# An antibody against the helices of a sigma-70 region 2 domain

A tryptophan sits among arginines and small hydrophobic residues at this largely helical site on an RNA polymerase sigma-70 region 2 domain-containing protein from Actinomycetes. The binder is an antibody Fv, numbered sequentially along each chain. All structures and outcomes here are computed, with each substitution's effect inferred from modelling rather than measured.

Target: MRGKDPGRLSARSNPTLKDRPMLMALAFRMVGSTHDAEDVVQETYARWYAMSPSARAGIKSATAWLVRVAGRICLDHLGSARVRREKYTGEWLP

Starting binder: VH: QVQLQESGPGLVKPSETLSLTCTVSGGSNNWGKYYYGWIRQPPGKGLEWIGSIAFLGFTDYNPSLKSRVTISVDTSKNQFSLKMNSMTAADTAVYYCARERKPKKKKRYGFNNKIIAYWGQGTLVTVSS VL: QSALTQPPSVSGAPGQRVAISCTGSSATISDNNYVHWYQQLPRTAPKLLIYGNSKRASGVPDRFSGSQSGTSASLVITGLQPEDEADYFCQSLEVTSLAEVFGTGTKVTVL

Here is the predicted structure of the unmutated complex.
């Protein structure tokens, strides 16, 4: 094999499969809905795969990167939800 | 109109900790909508992003500075702060605080990287014995 | 270290066109992120000039325009005016580190 065994690379070189449950748990804790958490996780992986191979090669920890990006997306969801609640539900909710 | 004003010491001794505060005043400031950052500029040189903090305390730091930087927020005082440990002569710069926002449109598979929409006037920090 | 390279200076006479390049890599400039531009007049703080590659900030004259193609971005000033004499910085996100990065800066001189 040129360098590494392909069988050993498949699991280690595809971190997205092992990280998804943790990203779901993180997203659910922040956004409070399974549906919204699934959207966050889907968007997180979309950004990972949108990067060029050379850009991804510069990332030391895929897990750390995925966590940071998921957190940013959760903040965007929370910011939008607060603005919507202030606009539509204002003072009438307890 | 939102205004940002840096405050803190203008002189710091080598190895000591820099502590700066940014006071946000004027206009409507929705802490949950914006991001708050620190940027520095050595005299006659370019701009370097130090870090930013978001609602809920989520922070991002420049990797080259991360080990010695802490950004925090105190919404009750309308302030956010920078601490930078182990100062050296290379850290002499004008330090700016700023308010950042995201673009209104979101790219489906891309990043909506933040816009530094409002800057403080800057404060010179000199590191000298 | 800057991941975005700009020419150190450009110059032009009043009324002329100048262009400022901002050269990056696939990690700093692509169709998947935005380039923003800041103007810094002498002895003042920077201020937002162009955002989202090409949108002018409030109050910015239409002689300023921005664009992005491939791994590069460009700021163009047409009808150069003496008050345009300033330093100009591009800025984007480095997607590998998730760090905000600035270009090396360009001094525009009006002759």
């Amino acid at each position: 094999m040129r360098g590494k065994d392909p069988g050993r690379l498949s699991a280690r070189s595809n971190p997205t499969l092992k990280d998804r449950p943790m990203l779901m748990a993180l997203a659910f804790r922040m956004v409070g809905s399974t549906h919204d958490a699934e959207d966050v996780v889907q968007e997180t992986y979309a950004r990972w795969y949108a990067m060029s191979p050379s850009a991804r090669a510069g990332i030391k920890s895929a897990t750390a990167w995925l966590v940071r990006v998921a957190g940013r997306i959760c903040l965007d969801h929370l910011g939008s939800a607060r603005v919507r609640r202030e606009k539509y539900t204002g003072e009438w909710l307890p | 109109q939102v205004q940002l004003q840096e405050s803190g010491p203008g002189l710091v001794k080598p190895s000591e900790t820099l502590s700066l505060t940014c006071t946000v005043s004027g206009g409507s400031n929705n802490w949950g909508k914006y991001y708050y950052g620190w940027i520095r500029q050595p005299p006659g040189k370019g701009l370097e992003w130090i870090g930013s903090i978001a609602f809920l305390g989520f922070t991002d730091y420049n990797p080259s500075l991360k080990s010695r930087v802490t950004i925090s927020v105190d919404t009750s005082k309308n302030q956010f702060s920078l601490k930078m440990n182990s100062m050296t002569a290379a850290d002499t710069a004008v330090y700016y605080c700023a308010r950042e926002r995201k673009p209104k449109k979101k790219k489906r598979y891309g990043f909506n990287n933040k816009i530094i929409a409002y800057w403080g006037q800057g404060t010179l920090v000199t590191v000298s014995s | 270290q800057s991941a975005l390279t700009q020419p150190p200076s450009v110059s032009g006479a009043p009324g002329q066109r100048v262009a400022i390049s901002c050269t990056g890599s696939s990690a700093t400039i692509s169709d998947n992120n935005y380039v923003h531009w800041y103007q810094q007049l002498p002895r003042t703080a920077p201020k937002l000039l162009i955002y989202g590659n090409s949108k002018r900030a409030s109050g910015v004259p239409d002689r300023f325009s921005g664009s992005q193609s491939g791994t590069s971005a460009s700021l163009v000033i047409t009808g150069l005016q003496p008050e345009d004499e300033a330093d100009y910085f591009c800025q984007s996100l480095e997607v590998t580190s998730l760090a905000e990065v600035f270009g090396t800066g360009t001094k525009v001189t009006v002759l």

Each candidate is built on and compared with the reference, the best design so far.

## 1. What does light V95D/L98F do in CDR-L3?

Prediction: The candidate ranks far worse, with no reliable pose. Light Val95 lies against target Met51 and hydrogen-bonds through its backbone to Trp65, while light Leu98 contacts target Trp65, Arg68 and Val69. Either new charge or extra bulk could disrupt this largely nonpolar patch.

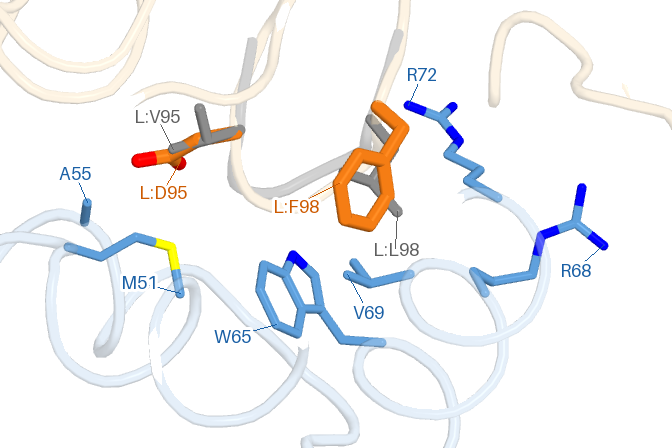
Light V95D/L98F overlaid on the earlier pose near target Met51 and Trp65, with old side chains gray, new ones orange and target residues blue. These views use one predicted model apiece and draw its polar contacts as dashes; the text counts only contacts that most of the models share.

## 2. How does light N32T fare in CDR-L1?

Prediction: The rank is about level. Light Asn32 hydrogen-bonds to the backbone of target Ala50, whereas threonine simply rests against that residue, suggesting the bond is dispensable.

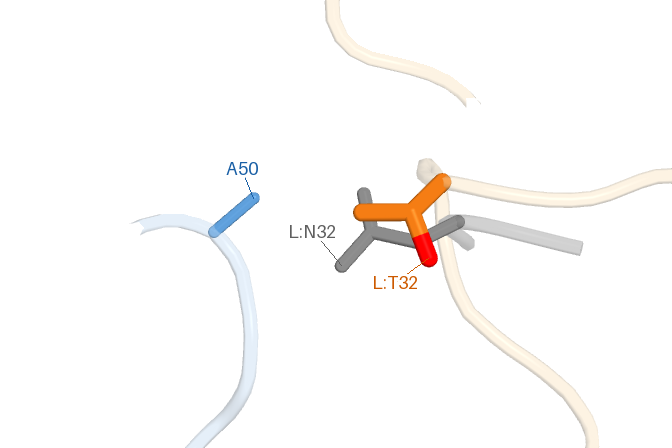
Light N32T beside target Ala50.

## 3. What follows from heavy F58Y with light L98Q?

Prediction: This pair ranks far worse and cannot be placed with confidence. Heavy Phe58, in CDR-H2, lies along target Arg68, Gly71, Arg72 and Leu75. Both substitutions add polar groups to hydrophobic contacts, and either could be responsible.

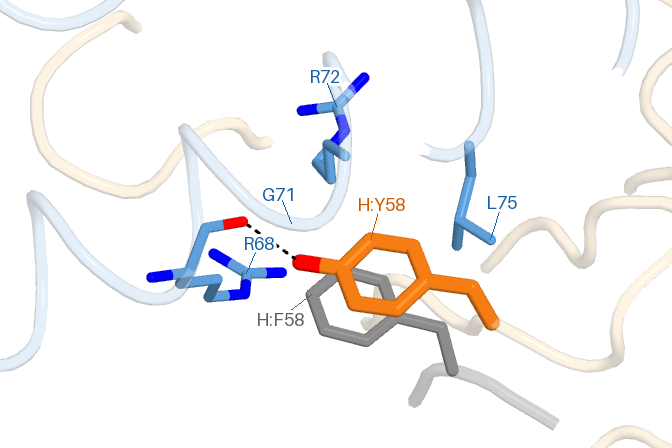
Heavy F58Y near target Arg68, Gly71, Arg72 and Leu75.

## 4. Does light S26T matter in CDR-L1?

Prediction: The ranking hardly moves. Threonine retains a hydroxyl, and the hydrogen bond to target Ser52 survives.

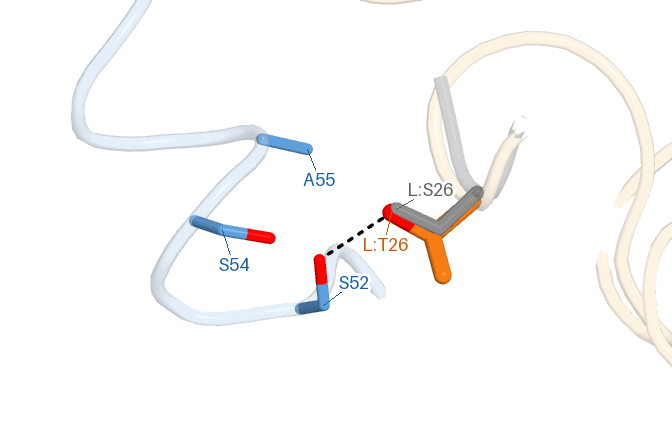
Light S26T beside target Ser52, Ser54 and Ala55.

## 5. What about heavy K102E with light T96I?

Prediction: The candidate ranks better and becomes the reference. In CDR-L3, light Ile96 keeps threonine's contacts with target Ala55 and Ile59 and adds Gly58, plausibly suiting that nonpolar surface. In CDR-H3, heavy Glu102 replaces a salt bridge to target Asp76 with a like-charge encounter. Heavy Tyr35 loses its hydrogen bond to Asp76, while heavy Phe55 gains target Leu75. Isoleucine's chemistry looks more favorable, but neither substitution is tested alone.

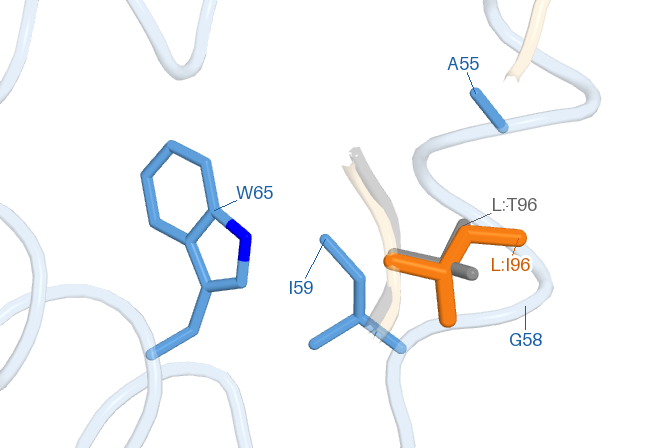
Light T96I among target Ala55, Gly58, Ile59 and Trp65.

## 6. Where does light L98T land?

Prediction: It ranks far worse, leaving no dependable pose. This isolates light Leu98: the shorter, more polar threonine probably cannot fill its place against target Trp65, Arg68 and Val69.

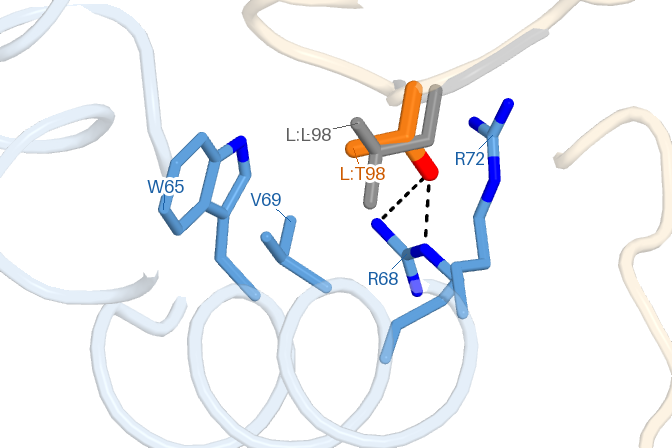
Light L98T near target Trp65, Arg68 and Val69.

## 7. What comes of light N32F/L98D?

Prediction: The result ranks far worse, and its placement is uncertain. Phenylalanine cannot make light Asn32's side-chain hydrogen bond to target Ala50, and aspartate brings charge toward target Trp65 and Val69. Losing leucine may suffice to explain this, though phenylalanine could contribute.

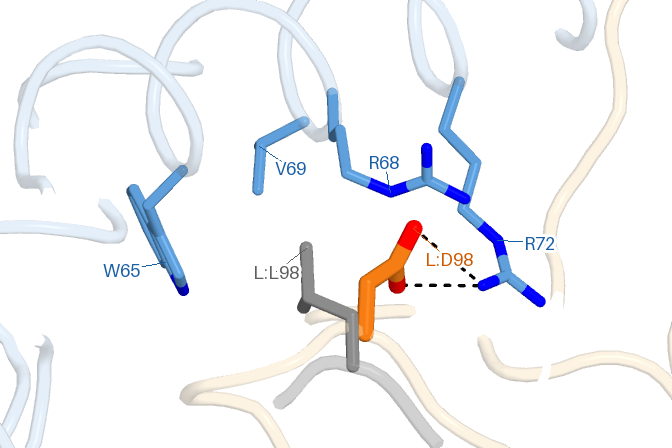
Light L98D near target Trp65, Arg68, Val69 and Arg72.

## 8. How does heavy F55Y/F58M compare in CDR-H2?

Prediction: It ranks about even with the reference. Heavy Phe55 contacts target Leu75 and Leu78, but tyrosine only grazes Arg82. Heavy Met58 extends phenylalanine's contact with target Leu75 to Arg68, Gly71 and Arg72. The loss and gain may offset each other.

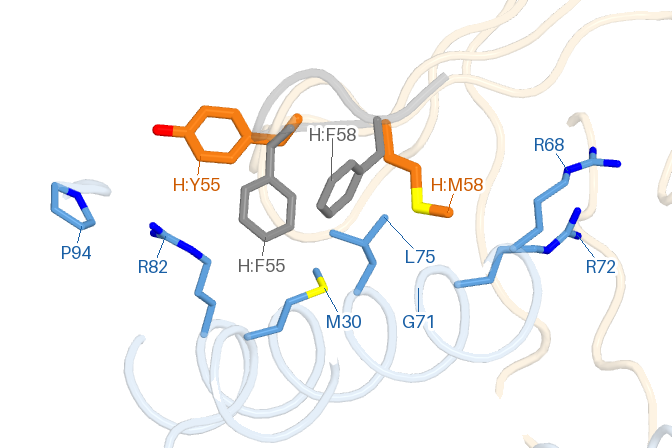
Heavy F55Y/F58M near target Arg68, Arg72, Leu75 and Arg82.

## 9. What happens with heavy N30R and light A27P?

Prediction: The rank is essentially unchanged, although the pose shifts. In CDR-H1, position 30 loses its hydrogen bond to target Glu86; in CDR-L1, position 27 loses a faint contact with target Ala55. The light chain's bonds to target Ser52 and Ala50 also disappear, while heavy Phe55 reaches target Trp92. The lost bonds appear replaceable.

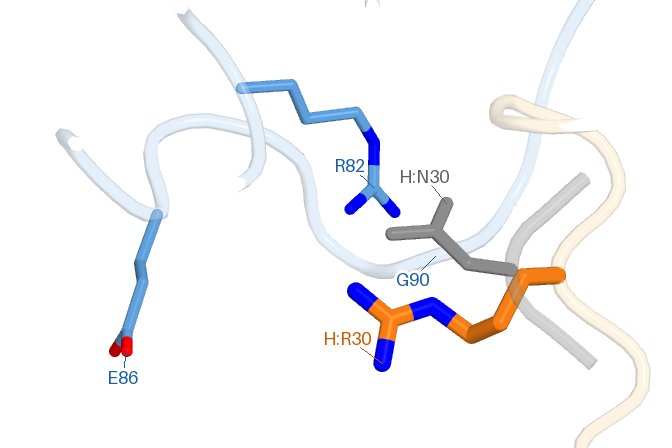
Heavy N30R near target Arg82 and Glu86.

## 10. What is the effect of heavy F58I with light L98M?

Prediction: Together they rank far worse. Heavy Ile58 trades target Leu75 for Met30 and Gly71. Light Met98 keeps target Trp65 and Val69 but exchanges Arg68 for Arg72. Leucine's branched shape may matter as well as its hydrophobicity, although the pairing prevents firm attribution.

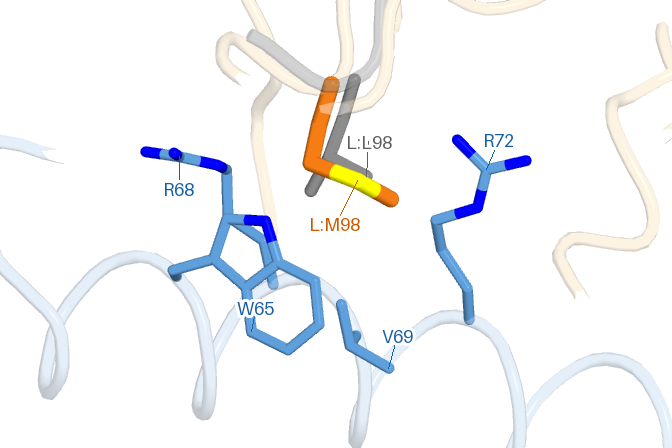
Light L98M beside target Trp65, Arg68, Val69 and Arg72.

## 11. What does heavy G110Q do in CDR-H3?

Prediction: It ranks better and is carried forward. The backbone hydrogen bond to target Arg47 persists. Heavy Tyr35 regains its bond to target Asp76, and heavy Lys105 forms a salt bridge with target Glu43, though near the like-charged Arg47. Glutamine adds no direct contact, so it may help by restraining a loop that glycine leaves flexible.

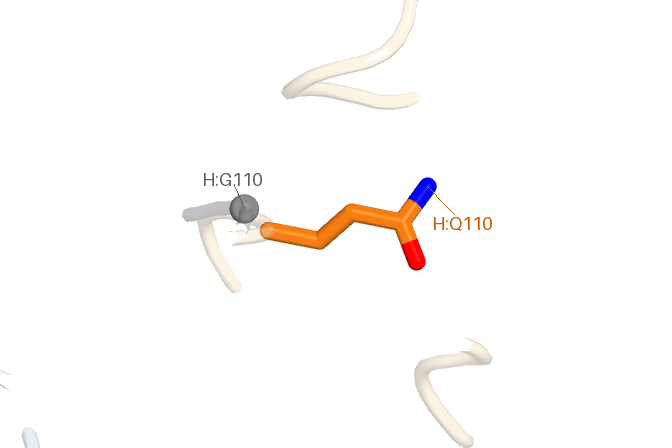
Heavy G110Q, with no target residue close enough to draw.

## 12. How does heavy K33L fare in CDR-H1?

Prediction: The candidate ranks far worse. Lysine only brushes target Gly79, whereas leucine lies against Arg82, and heavy Glu102 loses contact with target Asp76. These modest changes do not explain so large a drop.

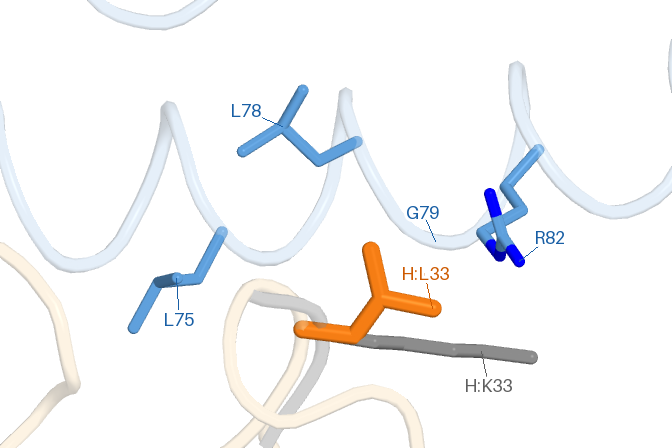
Heavy K33L near target Gly79 and Arg82, with the old binder overlaid on the new pose.

## 13. What about heavy F111Q in CDR-H3?

Prediction: No clear change in rank results. Phenylalanine contacts target Arg47 and Trp65; glutamine gives up Trp65 but adds a hydrogen bond to Arg47. Target Arg72 switches its salt bridge from heavy Asp60 to Glu102 and gains a backbone bond with heavy Asn112. Target Asp76 loses both its bond to heavy Tyr35 and its like-charge encounter with Glu102. These exchanges seem to balance, and the reference stands.

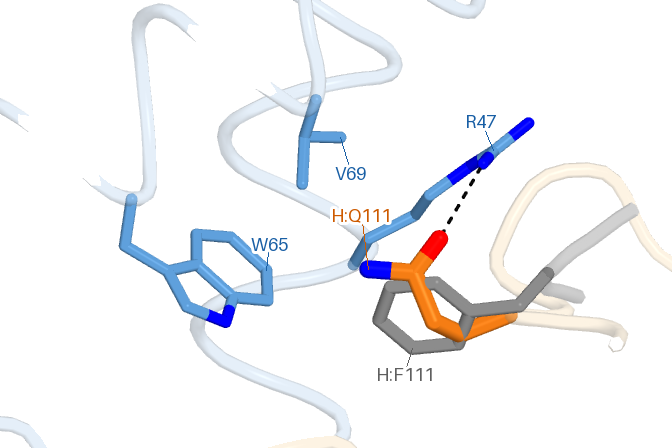
Heavy F111Q near target Arg47, Trp65 and Val69.

## 14. And heavy Y109T/F111Q, both in CDR-H3?

Prediction: This combination ranks better, becoming the reference. Heavy Thr109 keeps tyrosine's contacts with target Ala46 and Ala50. Heavy Gln111 again leaves target Trp65 and hydrogen-bonds to Arg47, now also touching Val69. Heavy Lys33 gains target Val83, while hydrogen bonds from heavy Asn112 to target Asp76 and light Asn32 to target Ala50 disappear. Since F111Q alone is neutral, threonine seems to make the difference, at least alongside glutamine, perhaps by fitting the alanines more compactly.

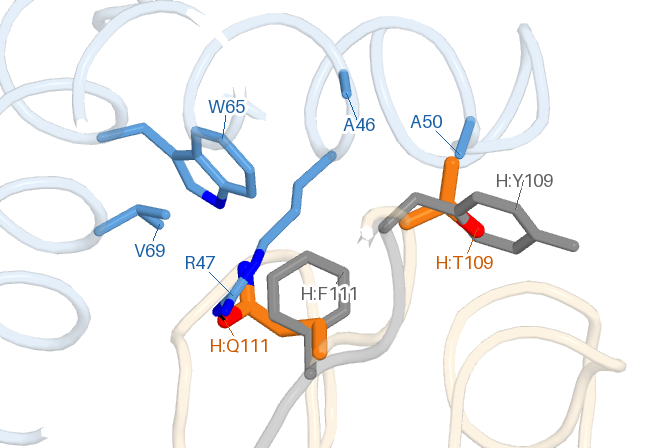
Heavy Y109T/F111Q beside target Ala46, Arg47, Ala50 and Val69.

## 15. Where does heavy F58I with light S97T stand?

Prediction: It ranks alongside the reference. Heavy Ile58 preserves the hydrophobic contact with target Leu75, and light Thr97, in CDR-L3, preserves the backbone bond to target Arg68. Tolerance of isoleucine here points toward L98M as the problem in candidate 10, although the backgrounds differ.

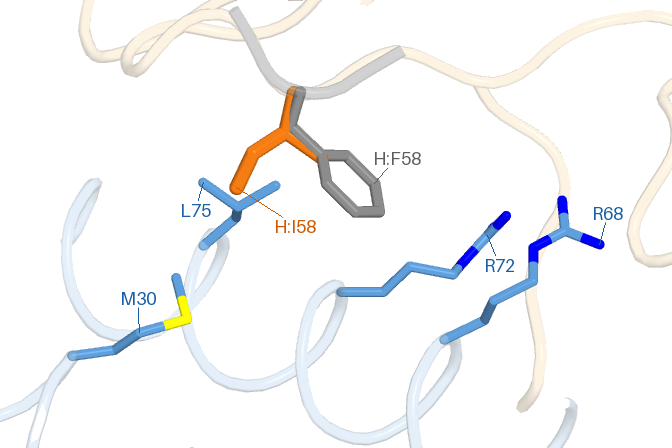
Heavy F58I near target Met30, Arg68, Arg72 and Leu75.

## 16. Does heavy G32V matter in CDR-H1?

Prediction: The ranking stays much the same. Glycine skims target Gly79 and Arg82, while valine settles against Leu78 and Arg82. The added nonpolar contact brings no evident benefit.

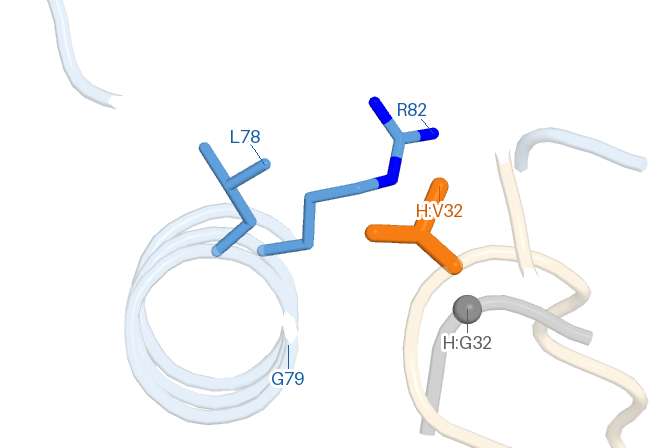
Heavy G32V beside target Leu78, Gly79 and Arg82.

## Which design ranks best overall?

Candidate 14 does, carrying heavy K102E/Y109T/G110Q/F111Q and light T96I. It ranks far better than the start, with a confidently predicted interface.

Final binder: VH: QVQLQESGPGLVKPSETLSLTCTVSGGSNNWGKYYYGWIRQPPGKGLEWIGSIAFLGFTDYNPSLKSRVTISVDTSKNQFSLKMNSMTAADTAVYYCAREREPKKKKRTQQNNKIIAYWGQGTLVTVSS VL: QSALTQPPSVSGAPGQRVAISCTGSSATISDNNYVHWYQQLPRTAPKLLIYGNSKRASGVPDRFSGSQSGTSASLVITGLQPEDEADYFCQSLEVISLAEVFGTGTKVTVL

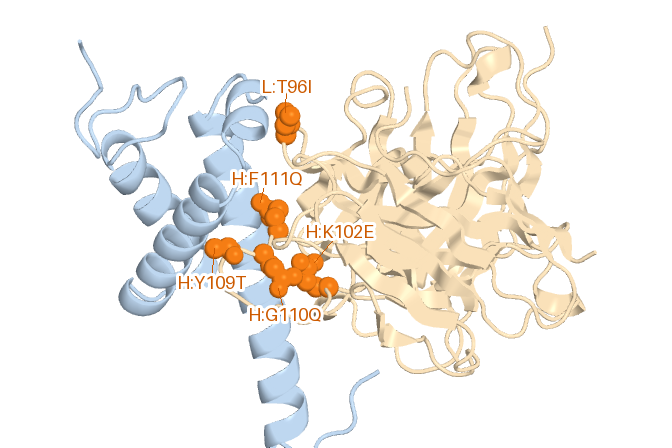
The final complex, with the target pale blue, the binder pale orange and side chains differing from the start as orange spheres.

## What does this target want from a binder?

The predictions favor leucine at light 98, against target Trp65, Arg68 and Val69; every candidate replacing it ranks far worse, though only threonine is tested alone. Nonpolar light Val95 and Ile96 cover the neighboring target Met51 and Ile59. Heavy 55 and 58 supply hydrophobic contact around target Leu75, and position 58 need not be aromatic.

In CDR-H3, the models favor glutamine over glycine at 110, and compact Thr109 paired with hydrogen-bonding Gln111 near target Ala46, Arg47 and Ala50. Salt bridges join heavy Asp60 to target Arg68 and Arg72, heavy Lys105 to target Glu43, and heavy Arg108 to target Asp39, although none is tested by substitution.

The substitutions tried at heavy 30 and 32, light 26 and 27, and threonine at light 32 offer no evident gain. The predictions argue most clearly against putting leucine at heavy 33 or giving up light Leu98.